The target is the UPF0311 protein EOP39_02145 from Pseudomonadota.

Target sequence: MHLFSRRSTLLLCLSALLSCATARAADAPPPGPQTEFAFEEVVTLSPAVQVGRTAQGHRQYIPITGGHFKGPRIKGRVLPGGWDWQLVRPDGHVEIDASYMLQAEDGTVIHVHNRGTLFKQADGSFDIKTVADFEAPLGKHQWLSESRFIGTLGPAPEGEKGPAVLIRFYRLR

Starting minibinder: MKSEASKLVEEYEELAKKSNLSPGARALLALAIAMASGFDDDDDDDPFIVDFTRDVLDYARRSAR

Backbone model:
Amino acid sequence: MHLFSRRSTLLLCLSALLSCATARAADAPPPGPQTEFAFEEVVTLSPAVQVGRTAQGHRQYIPITGGHFKGPRIKGRVLPGGWDWQLVRPDGHVEIDASYMLQAEDGTVIHVHNRGTLFKQADGSFDIKTVADFEAPLGKHQWLSESRFIGTLGPAPEGEKGPAVLIRFYRLR
Amino acid sequence: MKSEASKLVEEYEELAKKSNLSPGARALLALAIAMASGFDDDDDDDPFIVDFTRDVLDYARRSAR
Repeated sequence: MHLFSRRSTLLLCLSALLSCATARAADAPPPGPQTEFAFEEVVTLSPAVQVGRTAQGHRQYIPITGGHFKGPRIKGRVLPGGWDWQLVRPDGHVEIDASYMLQAEDGTVIHVHNRGTLFKQADGSFDIKTVADFEAPLGKHQWLSESRFIGTLGPAPEGEKGPAVLIRFYRLR
Repeated sequence: MKSEASKLVEEYEELAKKSNLSPGARALLALAIAMASGFDDDDDDDPFIVDFTRDVLDYARRSAR
């Protein structure tokens, strides 16, 4: 058994690892934009109200009945009276277009426009991302109107009345 | 007679009781319930809603533990 053979094998393995690392780094796209967690909300829903088949697909809206939100800089309640203006497309994707109000603990009312698509993937999974815009009064909460936000969809905690979802918002830095 | 979308939601809810669904599948169940419960017993389902509900149930079955 030759010690030279083990040293040569080690050098080849190190060279291969380095080549793989540099090739991956050289060929990779630039890093994407960064995000910072802003807040999460539980949103409660009631049965969809049907419009029916339109030229765009199956149109309905889902009333937003309430909920609560919390984050490092803001917390409060989701006000009733909003809705998600949904379209189930012929291609199996679902467009989400929600408009509703938040009320912070200090009583400030903030409008939310959360838009996105549940993308049906080729492997049968779903990709769920949204873009959110906030309109807050000038002052304490105005930072919400000064950034773009990405939203995600997750399961609500147990014990909510009726169907509910968890939405997390992340500020684009 | 229950709508087809409502029947599919019942299967999905039963799966959720028997299995550990992924977080994504649990969120989609909440949406499927809201969407399907908008139909009366005598209403014809829209094929797009039935197809969506079936697709999310199929995903949940594949991702359940």

All structures and outcomes here reflect how a prediction model sees the interface, and none is a laboratory measurement.

The first step mutates the binder from L to F at position 28, A to V at 34 and F to N at 39. In the starting design, the initial reference, L28 touches target F126, A34 sits against target L45 and I62, and loop residue F39 covers target Q50 and H58. The variant ranks far lower. F28 and V34 reach additional target residues, while N39 loses target H58. Crowding along helix 2 or loss of the loop's aromatic ring could be responsible.

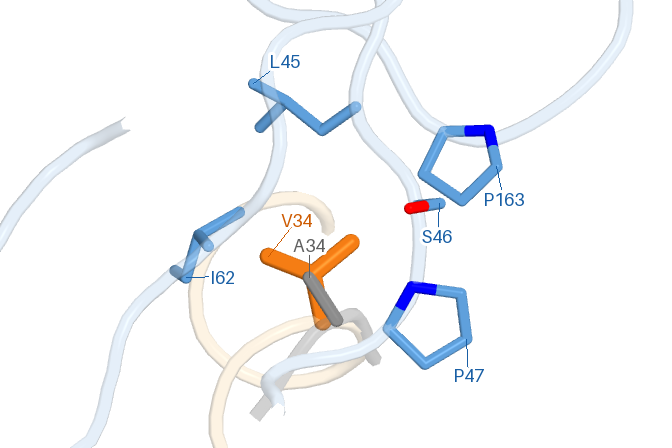
A to V at position 34 near target L45, P47, I62 and P163, with the old side chain gray, the new one orange and target residues blue. The close-ups each come from a single predicted structure, whose polar contacts are dashed; the text goes by what most predictions agree on, which may be fewer bonds.

The next step is D to I at position 46, a binder loop residue that forms a salt bridge with target R53 and a hydrogen bond with target H58. The mutation is predicted to be strongly deleterious, and the binder can no longer be placed reliably. Isoleucine can make neither polar bond, which probably explains the loss.

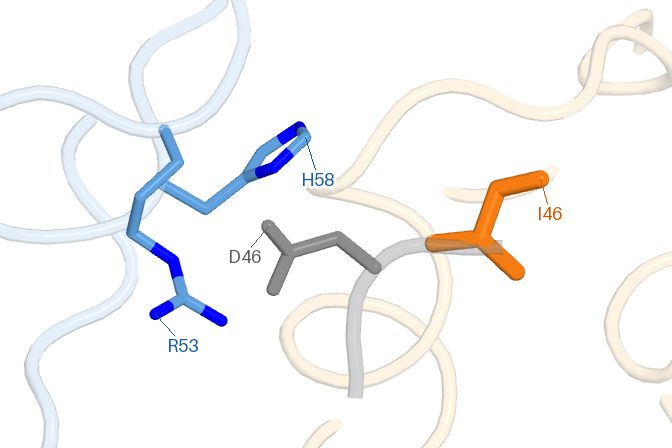
D to I at position 46, overlaid on the reference pose beside target R53 and H58.

D to K at position 46 replaces the same partner of target R53 and H58 with a long, basic side chain. This variant is far inferior by the score and has no dependable pose. Lysine would bring a positive charge toward the target arginine, so the site appears to need an acid rather than just any hydrophilic residue.

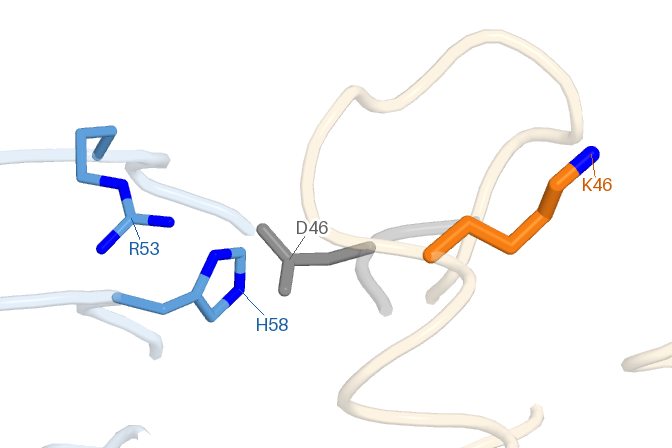
D to K at position 46, with target R53 and H58.

Three binder mutations follow together: L to V at position 31, P to V at 47 and F to S at 52. L31 rests on target L153 and V165, P47 grazes target R53, and F52 lies against target V94, L118 and F126. The combination ranks far lower, with its placement uncertain. Shrinking two hydrophobic contact residues plausibly leaves the interface underfilled, although the individual effects cannot be separated.

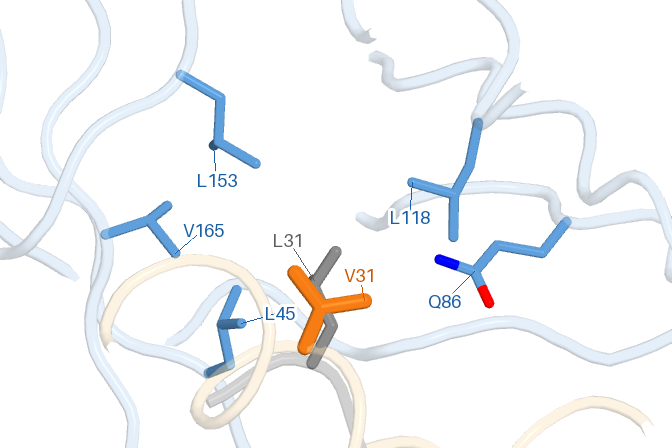
L to V at position 31, with target L45, L118, L153 and V165.

Another step combines F to Y at position 39, F to D at 48 and R to H at 62. Binder F39 contacts target Q50 and H58, F48 nestles among target R53, G57, H58 and V88 to P90, and R62 only brushes the target's 123 to 125 segment. By the score, the result is far inferior. Y39 hydrogen bonds to target H58 and D48 forms a salt bridge with target R53, but most of the packing at position 48 disappears. The new charge pair seems a poor substitute for filling that site.

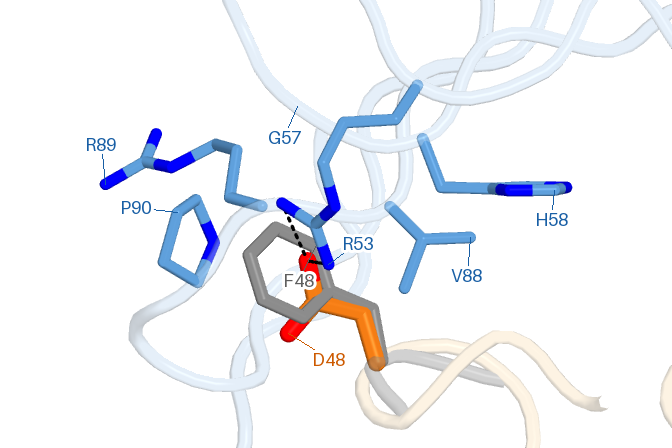
F to D at position 48 among target R53, H58, V88 and P90.

F to M at position 52 exchanges the binder ring that meets target V94, L118 and F126 for a flexible hydrophobic chain. The predicted effect is strongly deleterious, and no reliable binding arrangement emerges. Hydrophobicity alone thus appears insufficient here, and the broad, rigid ring probably matters.

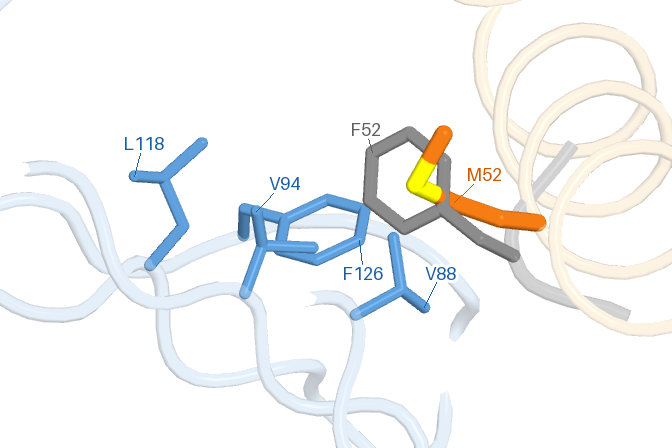
F to M at position 52, with target V88, V94, L118 and F126.

In helix 2 of the binder, S to D at position 37 alters a small residue lying against target P47. The variant ranks lower. D37 keeps that contact, while binder F48 loses its contact with target R89. A charge beside proline, with no evident partner, may be costly to remove from water.

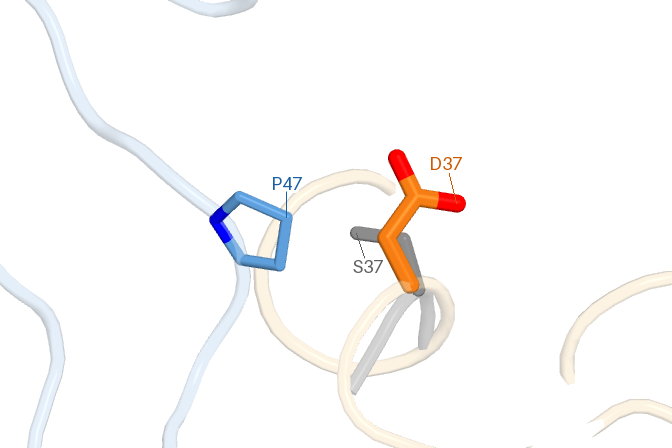
S to D at position 37 beside target P47.

The following step brings I to Q at position 33, F to Y at 39 and F to L at 48. Binder I33 touches target P163, F39 meets target Q50 and H58, and F48 occupies the site around target R53, H58 and V88. This design ranks higher and becomes the reference, carrying all three mutations forward. Q33 and L48 keep their predecessors' contacts, Y39 hydrogen bonds to target H58, and binder M35 gains target Q60. Leucine apparently fills the site that aspartate largely vacates. The tyrosine bond may help, but it also occurs in the much weaker-ranking D48 variant, and no single mutation can be credited.

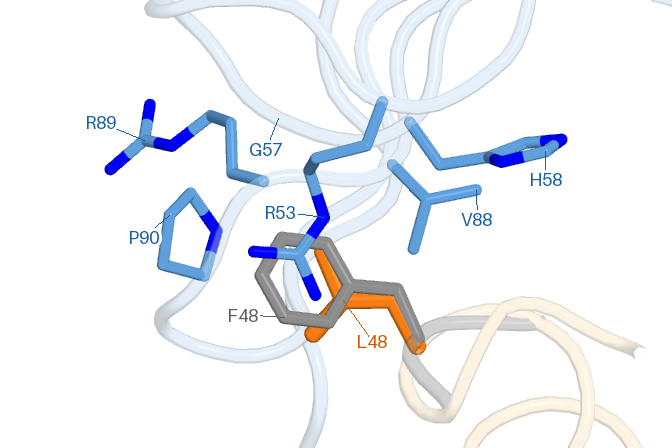
F to L at position 48 among target R53, H58, V88 and P90.

Next come M to S at position 35, I to S at 49 and D to Q at 55. The side chain of binder M35 lies along target Q60 and Q86, I49 leans on target H58, and D55 forms a salt bridge with target K120. Together they are predicted to be strongly deleterious, leaving the pose unresolved. Two nonpolar side chains and a charge vanish at once, and any of these losses could matter.

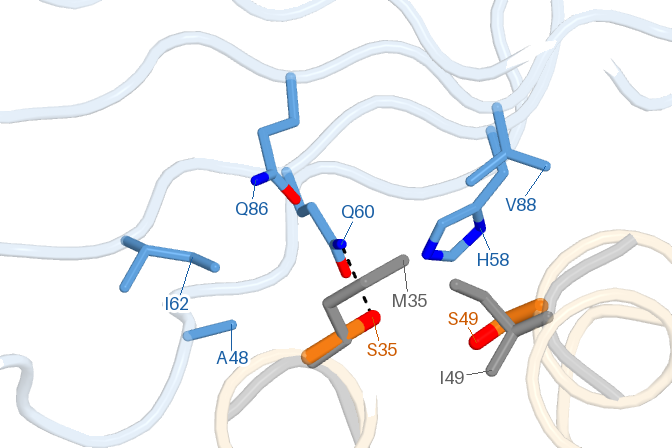
M to S at position 35 and I to S at 49, with target H58, Q60, Q86 and V88.

P to K at position 23 changes a residue early in binder helix 2 that touches target P155. The mutation is predicted to be neutral and is not retained. Lysine makes the same contact, suggesting that the binder's proline ring is not essential.

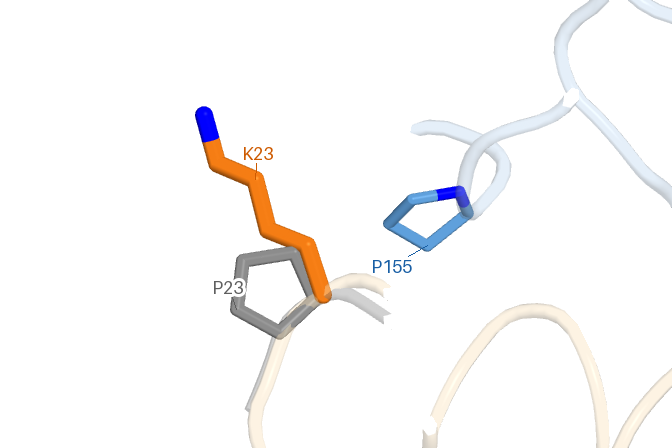
P to K at position 23 beside target P155.

M to Y at position 35 puts an aromatic ring where the binder's methionine meets target Q60 and Q86. The variant ranks far lower and lacks a well-defined pose. A bulky, rigid ring may fit this space less readily than a slender chain that can bend.

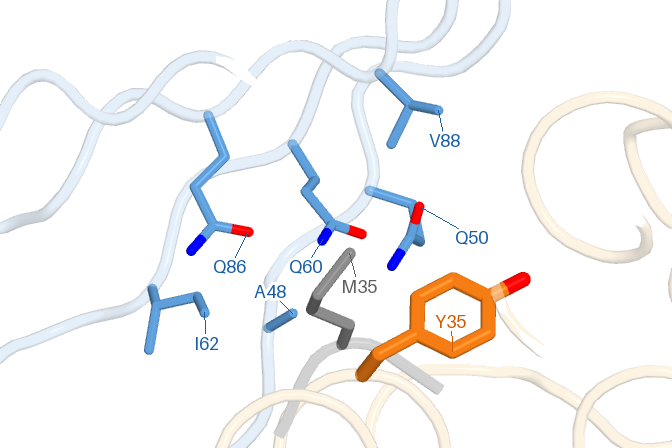
M to Y at position 35, with target Q50, Q60, I62 and Q86.

A further step joins R to K at position 26, A to G at 27 and D to S at 46. Binder R26 touches target P155, A27 fits against target L153, G154 and P155, and D46 bonds to target R53 and H58. The design is far inferior by the score and docks differently. K26 now meets target P163, while G27 and S46 make only glancing contacts. Loss of the acid agrees with the other results at position 46, though glycine may also loosen helix 2.

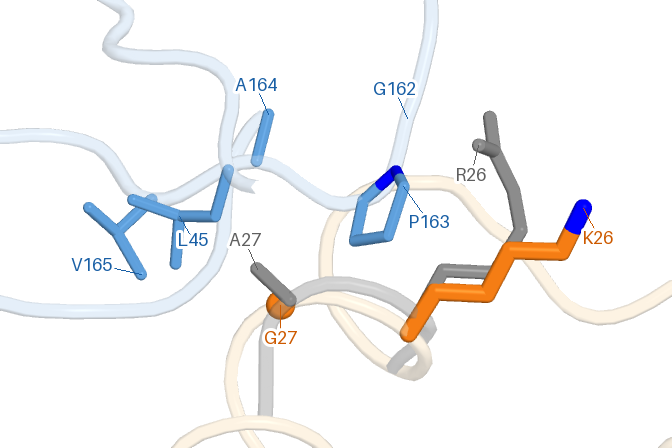
A to G at position 27 and R to K at 26 near target L45, P163 and V165, with the reference binder overlaid on the variant's pose.

G to L at position 24 adds a side chain where binder helix 2 has no consistent target contact. The mutation is predicted to be beneficial and enters the reference. L24 reaches target F126, and binder L28 and F52 gain target L118, although some contacts lapse, including that of F52 with target F126. Leucine probably extends the hydrophobic interface, and it may also support the helix better than glycine.

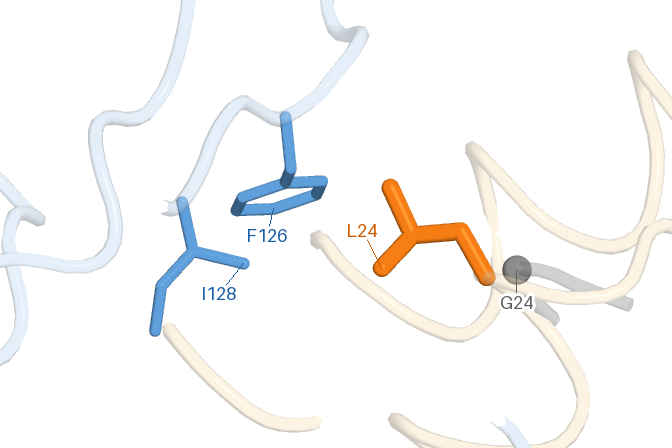
G to L at position 24, with target F126 and I128.

The binder then receives L to E at position 28, L to V at 48 and R to N at 62. L28 covers target L118 and F126, L48 fills the site around target H58 and V88, and R62 now hydrogen bonds to the backbone of target G124. This set ranks far lower. E28 bonds to the backbone of target F126 but leaves L118, V48 retains only target H58 and V88, and N62 makes no lasting contact. A charge on a nonpolar patch and thinner packing are both plausible causes.

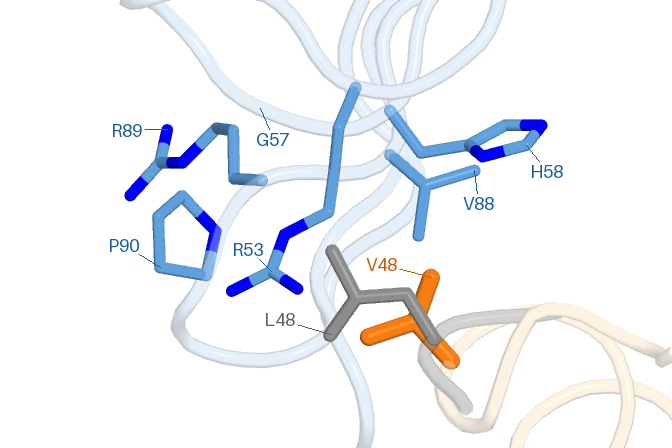
L to V at position 48 among target R53, H58, V88 and P90.

L to F at position 24 is tried with M to I at 35 and G to D at 38. Binder L24 contacts target F126, M35 contacts target Q60, and G38 skims target A48 and Q50. The outcome is far inferior by the score, and the binder's position becomes uncertain. Branching at 35 or added bulk at 24 and 38 might keep helix 2 from seating, but there are no reliable contacts to decide the matter.

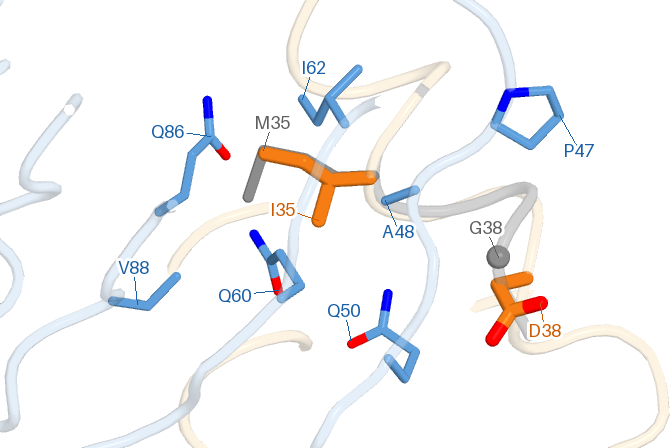
M to I at position 35 and G to D at 38, with target A48, Q50, Q60 and Q86.

Another combination is A to Q at position 30, M to Y at 35 and Y to W at 39. Binder A30 touches target P163, M35 touches target Q60, and Y39 lies on target Q50 while bonding to H58. The prediction is strongly deleterious. Q30 and Y35 form hydrogen bonds to the target's A164 backbone and Q86, respectively. However, W39 lacks the bond to target H58, and binder A34 loses both target L45 and its backbone hydrogen bond with target A48. The larger side chains may be propping helix 2 away from the surface.

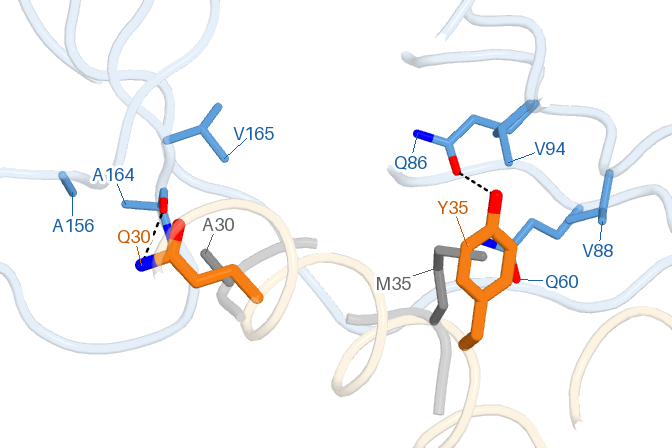
M to Y at position 35 and A to Q at 30, with target Q60, Q86, V88 and A164.

R to K at position 26, this time alone, preserves the charge of a binder residue resting on target P155. The variant ranks lower. K26 still touches that proline, and binder A34 and M35 even gain target P163 and Q86, respectively, so the contacts do not explain the decline.

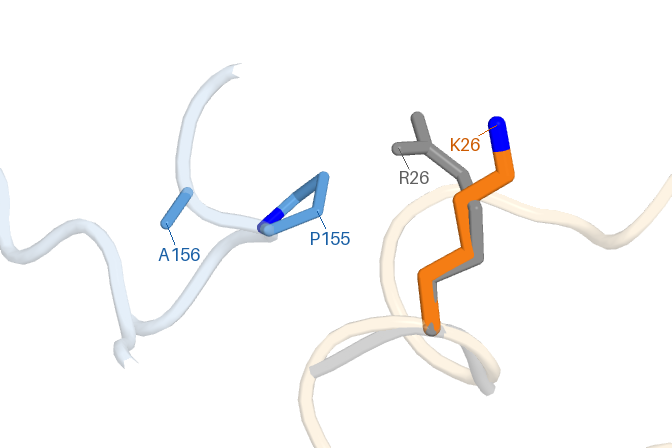
R to K at position 26, with target P155 and A156.

The best design overall carries G to L at position 24, I to Q at 33, F to Y at 39 and F to L at 48. It ranks far higher than the start, and its interface is predicted with confidence.

Final sequence: MKSEASKLVEEYEELAKKSNLSPLARALLALAQAMASGYDDDDDDDPLIVDFTRDVLDYARRSAR

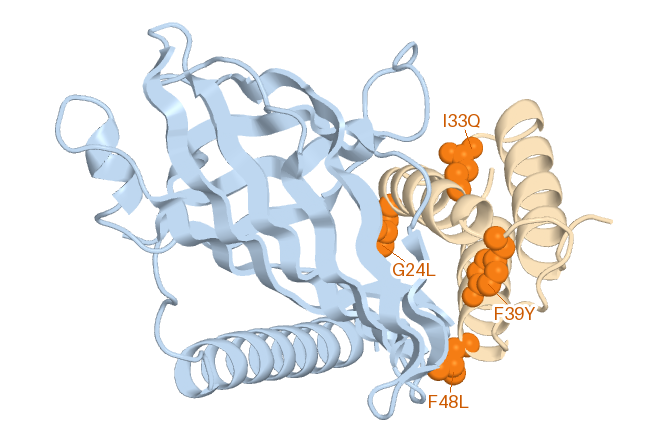
The final complex, with the target pale blue, the binder pale orange and side chains that differ from the start as orange spheres.

For this target, the predictions favor a closely fitted hydrophobic face supported by specific polar bonds. The target patch of V94, L118 and F126 is best served by leucines at binder positions 24 and 28 and by phenylalanine at 52, where methionine is no substitute. Target R53 and H58 call for aspartate at binder position 46. Nearby, leucine at 48 and a hydrogen-bonding tyrosine at 39 are favored, although only as a set with glutamine at 33. The best design also keeps binder R26, a flexible M35, small residues at 27, 30, 34 and 38, and the salt bridge from D55 to target K120; of these, only R26 and M35 are tested singly.

The predictions disfavor replacing the acid at binder position 46, adding one at 37 or placing tyrosine at 35. With less certainty, they also argue against charging 28, shortening 48 below leucine or enlarging the small residues of helix 2. Extra contacts or hydrogen bonds do not by themselves improve predicted binding, especially when existing packing is lost.